Designing a minibinder against the ribosomal silencing factor RsfS

The target is RsfS from Vitrella brassicaformis: MLPRKVRRELPKLIEETRQLELRRKEEEREADPVSHDPQVPTIYTIAEAGDLHKADGISAMRVKYCSDVTDFIVLMHGHSVPQNKAIANAIEDAMARKHGIEAKRRDGSVDGGWLVLDYGSILVNIMTPKKREYYNMEGHWRKQGSEPVPLAHVLRSDVREGYSTGRDVTYGGGNRQQPWEEEEVDPFWS

The starting binder has 65 residues: MKKEIYQVDLFISKNDEEWLIYILAFDKKGELLFLVIMRIDGSKTPKEVMKIILKEIKKQEKKLN

Predicted starting complex, target first:
């Protein structure tokens, strides 16, 4: 049994130790900005593939300074189990094509509402909207000190800027967008 | 007020190298109490894995209060 004086001071010692560890991790993170992380182009590939296949709510967080099991967590949702499978296929295809990287595993929950692509340092979670809201993984990791990966510049697919200009259903021709659409930017239907 | 686990959801996947596990626990209102992701060596049996999961749930439960 610890002496009474030590028992009264133990919570302070535990808190002081926790504060020192938090400071050390903060210093490491400050020396390693997320914008310079060499894995971020890989995260862009995942986000772009999901966006092109109509995944919504695409979000990525670096967790390497608050988790021992992976470096990045990516979240997105499709609107049905078959769409989530198609999104996963598109991500796997883009990762293999652009980076030569294959997933270590791809698995889904029994009800099909949650797919995981495991790239080791990156965990991609593709859910239905209700499962994503219920699990609230993004809220959890923000509380743990995760670092968001900015994705706005890669989630704007030029597919929306393609126009039918008379010959095809999609825009061709030197390609620009035309006008109505405006859409790119922020326009974007923004 | 004391937080209590009312539901636990698990995602468990094994490949040749390891087990990947998500543990999510919720209160009576359905609010997430904790989320843990684990990687466990693939040589562990399912029984050993479930013991490790239970130990982790107990650890997280102590942190709730």

Three binder strands cover the site. On the target, Trp114, Val116 and Leu123 form a hydrophobic strand surface, adjoined by the helical residues Tyr134, Tyr135, Met137, His140 and Trp141. Lys104, Arg105, Asp107 and Asp118 make up a charged patch. Throughout, residues numbered above 65 belong to the target, and the rest to the binder.

All structures and binding effects described here are computed, and none has been measured. Each round mutates the current lead, which at first is the starting design.

1. E17A, E18I and F26W sharply reduce predicted binding. The binder's Glu17 and Glu18 both form salt bridges to target Lys104, and Glu18 also pairs with Arg105; their nonpolar replacements can do neither. Trp26 meets the same target tyrosines as Phe26, so lost charge pairing is a plausible, though unisolated, cause.

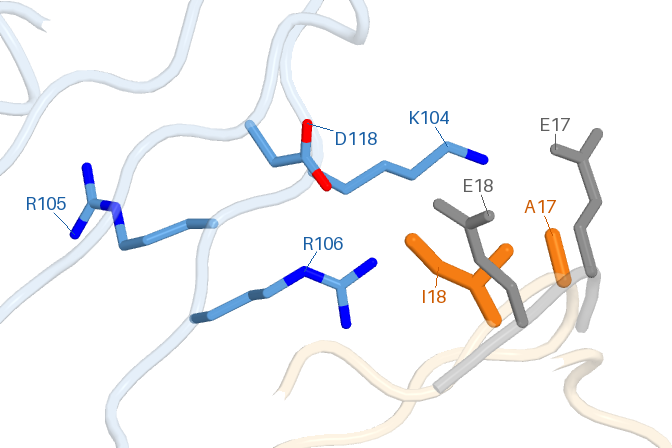
E18I and E17A beside target Lys104, Arg105, Arg106 and Asp118, with old side chains gray, new ones orange and target residues blue. Here and below, any dashes link polar atoms that lie close in one sampled model; the text follows the consensus of the predictions, so the two can differ.

2. With N15Y, F26V and L35Y, the modelled interface deteriorates badly. In the current lead, Asn15 hydrogen-bonds to the Lys104 backbone, Phe26 rests on Tyr134 and Tyr135, and Leu35 lies against Met137, His140 and Trp141. The variant cannot be placed reliably, so its new contacts are unknown.

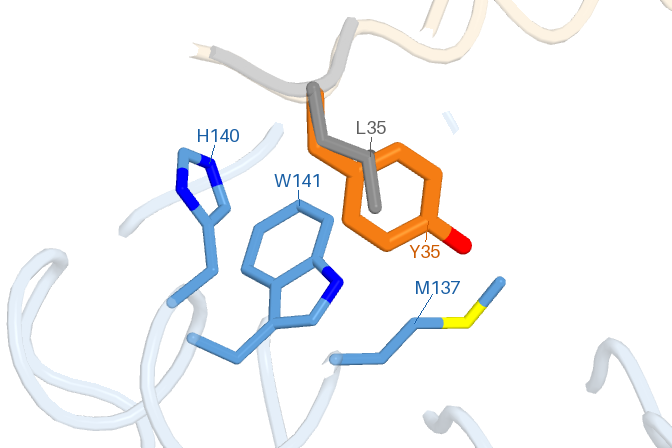
L35Y with target Met137, His140 and Trp141.

3. The variant carrying Q7L, S13Q and W19T greatly underperforms in silico. Leu7 cannot replace the hydrogen bond from Gln7 to Tyr134. Ser13 bonds to Arg105 and Asp107, whereas the longer Gln13 leaves Arg105 for the backbones of Asp107 and Val116. Position 19 hardly reaches the target either way.

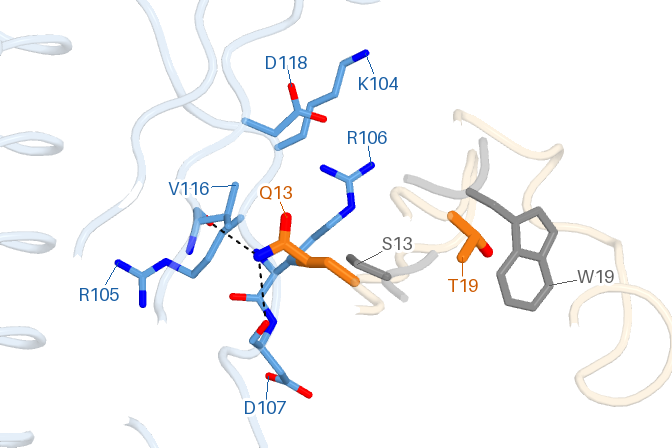
S13Q and W19T near target Arg105, Asp107 and Val116.

4. D9R and E18Y make the modelled interaction much weaker. Asp9 hydrogen-bonds to Tyr135, but Arg9 finds no lasting partner. Tyr18 keeps a backbone bond to Arg105 and adds a hydrogen bond to Asp118, yet forfeits the glutamate's salt bridges. As in round 1, this suggests that position 18 prefers an acid.

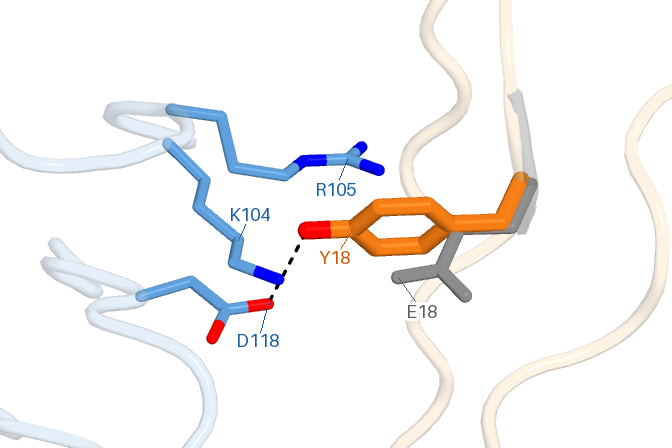
E18Y with target Lys104, Arg105 and Asp118, the old binder superimposed on the new pose.

5. After N15T and Y22F, the modelled interface improves, and this variant becomes the current lead. Thr15 stays against Arg105 but lacks the bond to the Lys104 backbone. Phe22 remains on Trp114 and Met137 and, having no hydroxyl, loses the bond to Asn125. These changes are losses, so the contacts do not explain the gain.

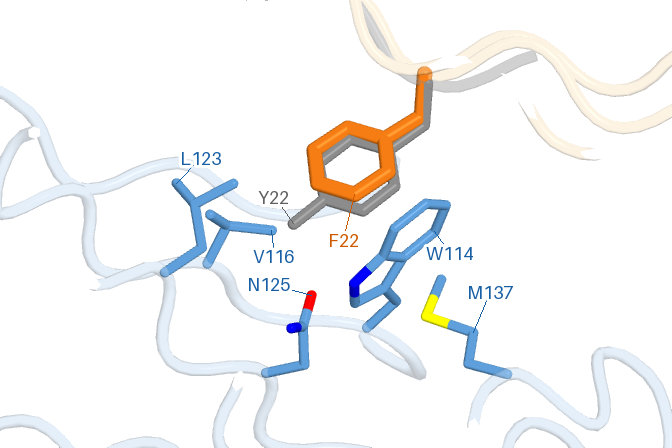
Y22F among target Trp114, Val116, Leu123, Asn125 and Met137.

6. Combining L20M, L24F and L35Y leaves predicted binding greatly reduced. Residue 20 shifts from Arg105 and Asp118 to Leu123, while Phe24 adds Met137 and Tyr35 adds Trp141. On the first strand, however, Phe11 loses Asp107 and Val116, and Ser13 its backbone bond to Arg105. The added bulk may change how the sheet sits.

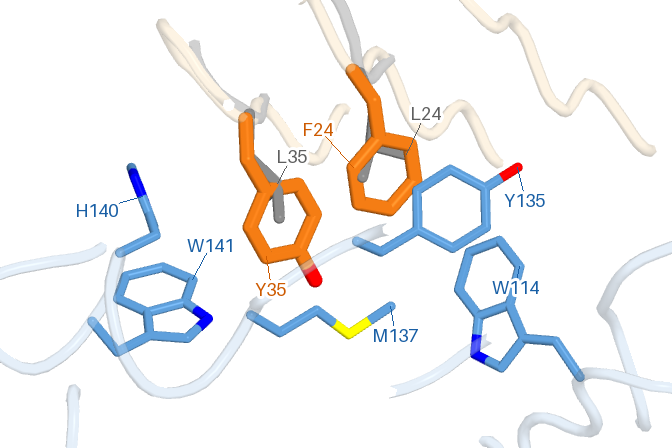
L35Y and L24F with target Trp114, Tyr135, Met137, His140 and Trp141.

7. F11M, F26Y and L35E weaken the modelled interaction considerably. Met11 keeps most of the phenylalanine's partners but loses Asp107, and Tyr26 stays on Tyr134 and Tyr135. Glu35 brings a charge against nonpolar Met137. Both the missing ring at position 11 and the cost of stripping water from a carboxylate could contribute.

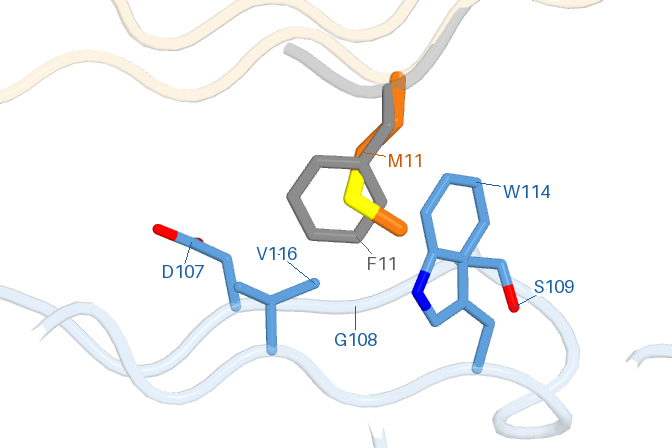
F11M beside target Asp107, Gly108, Trp114 and Val116.

8. S13Y, L20H and F22L underperform the current lead by a wide margin in silico. They put a large ring where Ser13 bonds to Arg105 and Asp107, a polar ring where Leu20 meets Arg105 and Asp118, and a smaller side chain where Phe22 meets Trp114. No dependable binding arrangement emerges to show which change matters.

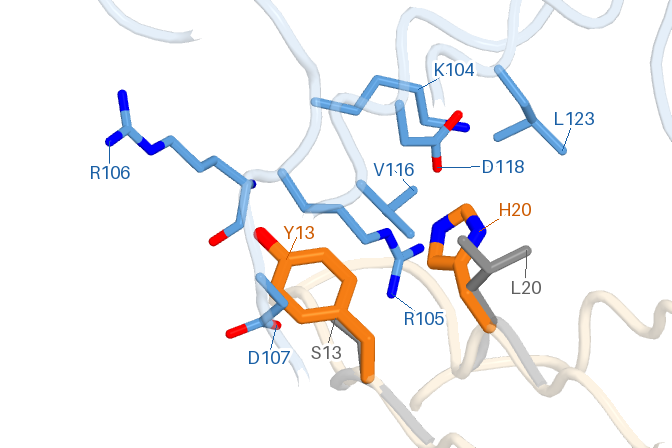
S13Y and L20H overlaid on the earlier design's pose, near target Arg105, Asp107 and Asp118.

9. With L20Y, L24M and R39D, predicted binding falls steeply. The binder's Arg39 forms a salt bridge with Asp118 and bonds to the backbones of Val69 and Gly120. An aspartate here might repel Asp118, and Tyr20 might crowd the same area, but the variant's position is too uncertain to confirm either idea.

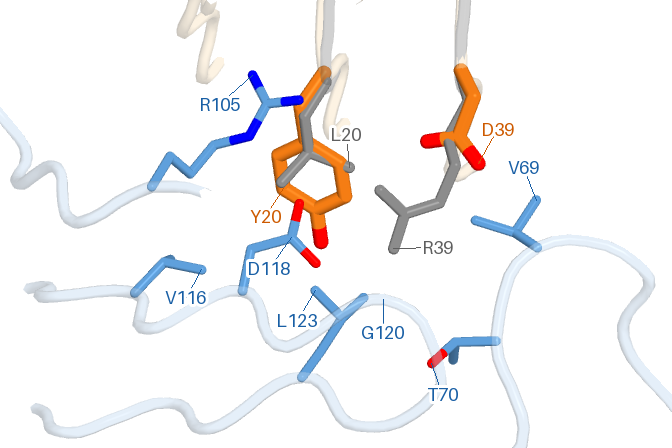
R39D and L20Y overlaid on the earlier design's pose, near target Val69, Arg105, Asp118 and Gly120.

10. L20M, F22W and L24F leave predicted binding essentially unchanged, and the current lead is kept. Trp22 extends onto Val116 and Leu123, while Phe11 exchanges Asp107, Gly108 and Val116 for Ser109 and Tyr135. Round 6 shares L20M and L24F, suggesting that Tyr35 is harmful there, that Trp22 compensates here, or both.

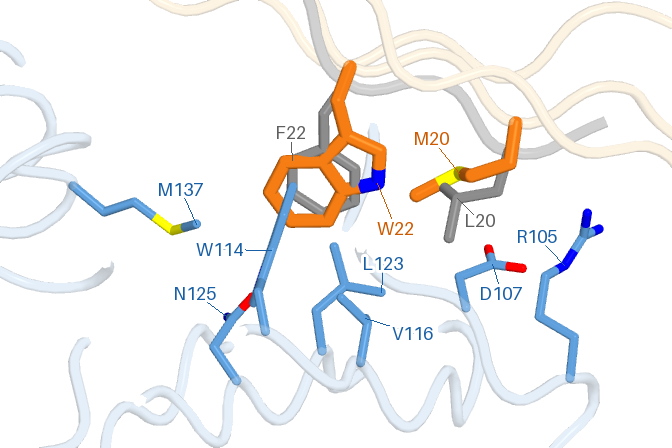
F22W and L20M with target Arg105, Trp114, Val116, Leu123 and Met137.

11. D9I, E18D and L35M make the modelled interaction stronger, and all three are carried forward. Ile9 gives up a hydrogen bond to Tyr135 but offers its ring a nonpolar surface. Asp18 preserves the salt bridges to Lys104 and Arg105. Flexible Met35 regains the Trp141 contact and a backbone bond to His140, both absent from the previous lead. No single mutation can be credited.

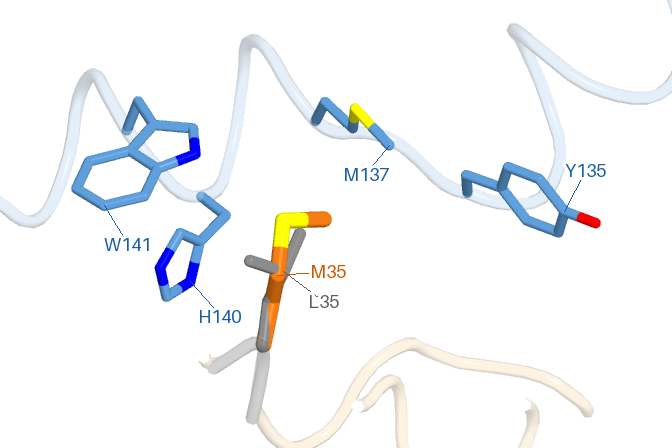
L35M beside target Tyr135, Met137, His140 and Trp141.

12. M1G, F22Y and Q60K outperform the current lead in silico, and the variant takes its place. The restored Tyr22 hydrogen-bonds to Asn125 while its ring stays on Trp114, Val116 and Met137. Positions 1 and 60 make no persistent contact, so the hydroxyl is a plausible contributor. It is not tested alone, however, and round 5 improves despite its removal.

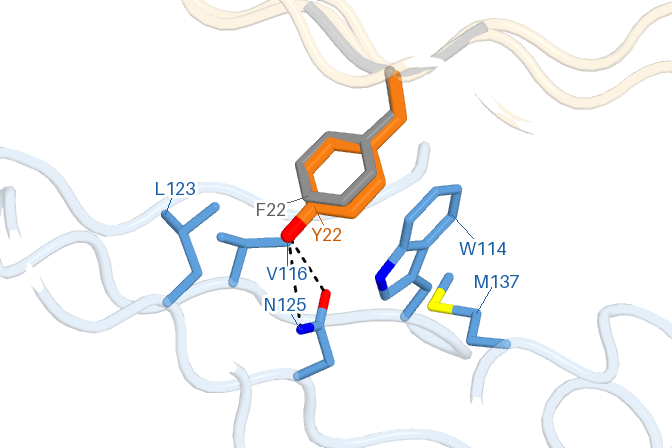
F22Y among target Trp114, Val116, Leu123, Asn125 and Met137.

13. F26K and M35Y cause the modelled interface to deteriorate severely. Lys26 bonds to the Tyr134 backbone but abandons Tyr135, which Phe26 covers. Tyr35 keeps the methionine's neighbors without the backbone bond to His140. Tyrosine at position 35 again accompanies a large loss, though always alongside other mutations.

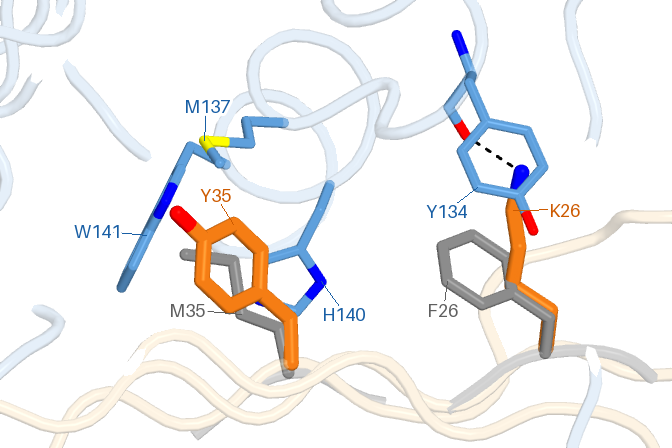
M35Y and F26K with target Tyr134, Met137, His140 and Trp141, the old binder superimposed on the new pose.

14. Under I9T, F11K and F26M, the modelled interaction gets much weaker. Lys11 gains a salt bridge to Asp107 and bonds to the backbones of Gly108 and Trp114. Yet Ile9 and Phe26 each span both target tyrosines, whereas Thr9 reaches only Tyr135 and Met26 only Tyr134. The new polar bonds apparently cannot repay the lost nonpolar coverage.

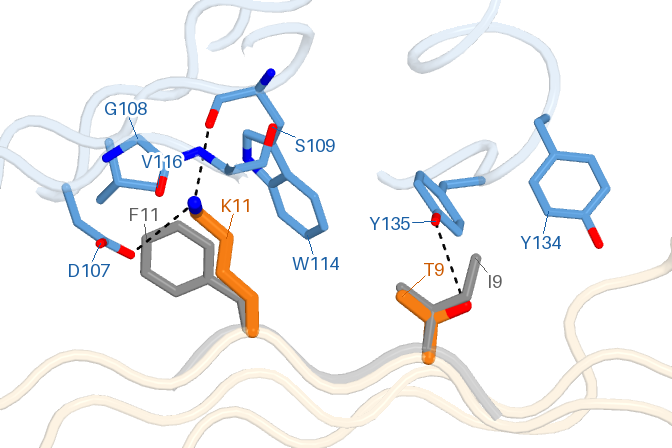
F11K and I9T with target Asp107, Gly108, Trp114, Tyr134 and Tyr135.

15. T15N, L24F and M35L strongly reduce predicted binding. Asn15 trades contact with Arg105 for a bond to the Lys104 backbone, Phe24 adds Met137, and Leu35 loses the backbone bond to His140. Two of these mutations undo changes adopted earlier, but such modest contact shifts do not explain the size of the drop.

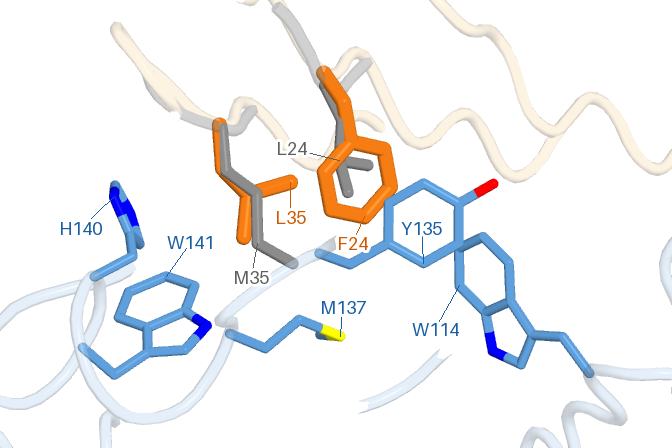
M35L and L24F with target Trp114, Tyr135, Met137, His140 and Trp141.

16. Q7V, F11Y and T15W underperform in silico. Val7 loses the glutamine's bond to Tyr134. Tyr11 bonds to the target backbone from Arg106 to Gly108, and Trp15 lies on Lys104 and Arg106. Meanwhile, binder Ser13 leaves Asp107 and moves its backbone bond from Arg105 to Arg106, hinting that the larger residues disturb the strand pairing.

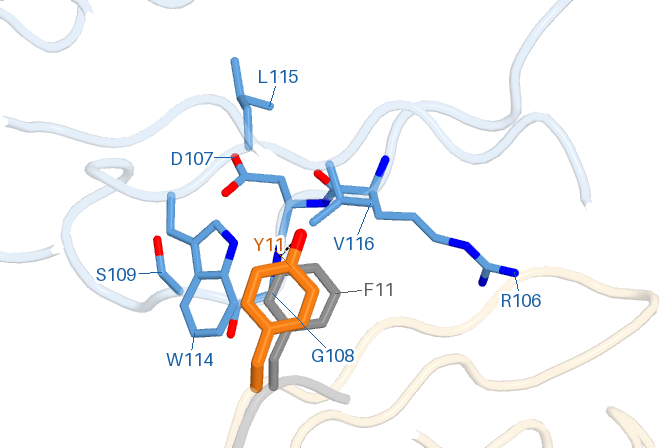
F11Y beside target Arg106, Asp107, Gly108, Ser109 and Trp114.

17. With L20I, L32I and I37R, the modelled interface deteriorates drastically. Ile37 sits among Val69, Leu123 and Trp141, a hydrophobic setting probably unsuited to arginine. Ile20 alters the branching beside Leu123, while Leu32 only grazes the target. The variant yields no trustworthy complex in which to check these effects.

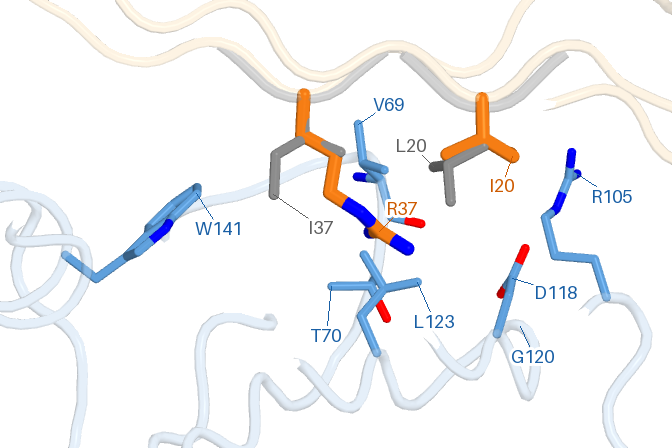
I37R and L20I overlaid on the earlier design's pose, near target Val69, Arg105, Leu123 and Trp141.

18. D18W and Y22A leave the modelled interaction far weaker. One mutation removes the charge that pairs with Lys104 and Arg105; the other removes the ring that covers Trp114, Val116 and Met137. Either could be costly, but the variant's placement is unresolved.

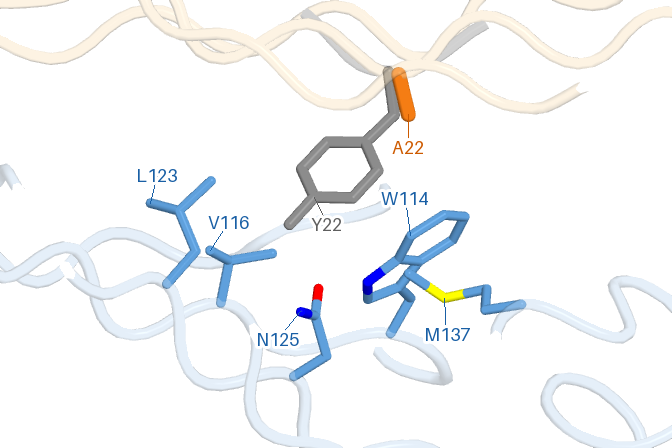
Y22A with target Trp114, Val116, Leu123, Asn125 and Met137.

The best design is the lead from round 12, whose predicted binding is greatly improved over the start. It carries M1G, D9I, N15T, E18D, L35M and Q60K, with position 22 back at tyrosine.

Its sequence is: GKKEIYQVILFISKTDEDWLIYILAFDKKGELLFMVIMRIDGSKTPKEVMKIILKEIKKKEKKLN

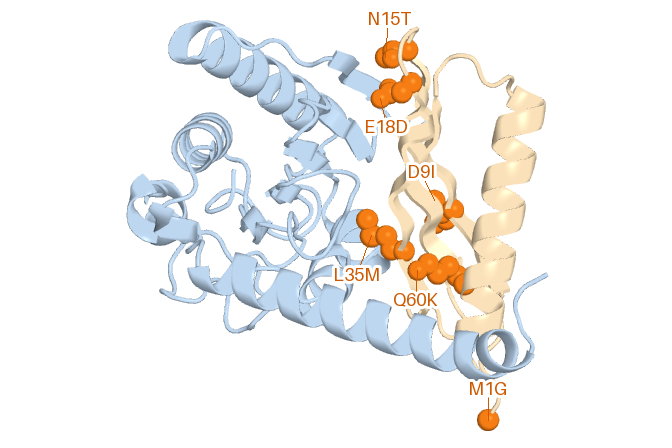
The final complex, with the target pale blue, the binder pale orange and side chains that differ from the start as orange spheres.

The predictions favor a binder sheet with a hydrophobic center. Aromatic Phe11 and Tyr22 cover target Trp114 and Val116, with the tyrosine also bonding to Asn125, although other rings are tolerated at position 22. Ile9, Leu24 and Phe26 supply nonpolar surface for Tyr135 and its neighbors. Leu20 and Ile37 meet Leu123, and flexible Met35 fits against Met137, His140 and Trp141.

Around that center, they favor matched polar groups: an acid at position 18 for Lys104 and Arg105, Arg39 for Asp118, Gln7 for Tyr134, and small Ser13 and Thr15 along Arg105.

Because mutations are always combined, the warnings are inferences. The predictions argue against removing the acid at 18 or the ring at 22, reversing the charge at 39, enlarging 13 or 15, placing tyrosine at 35, and introducing charges at 11, 26, 35 or 37. They generally favor preserving the fit of the whole sheet over adding contacts at one position.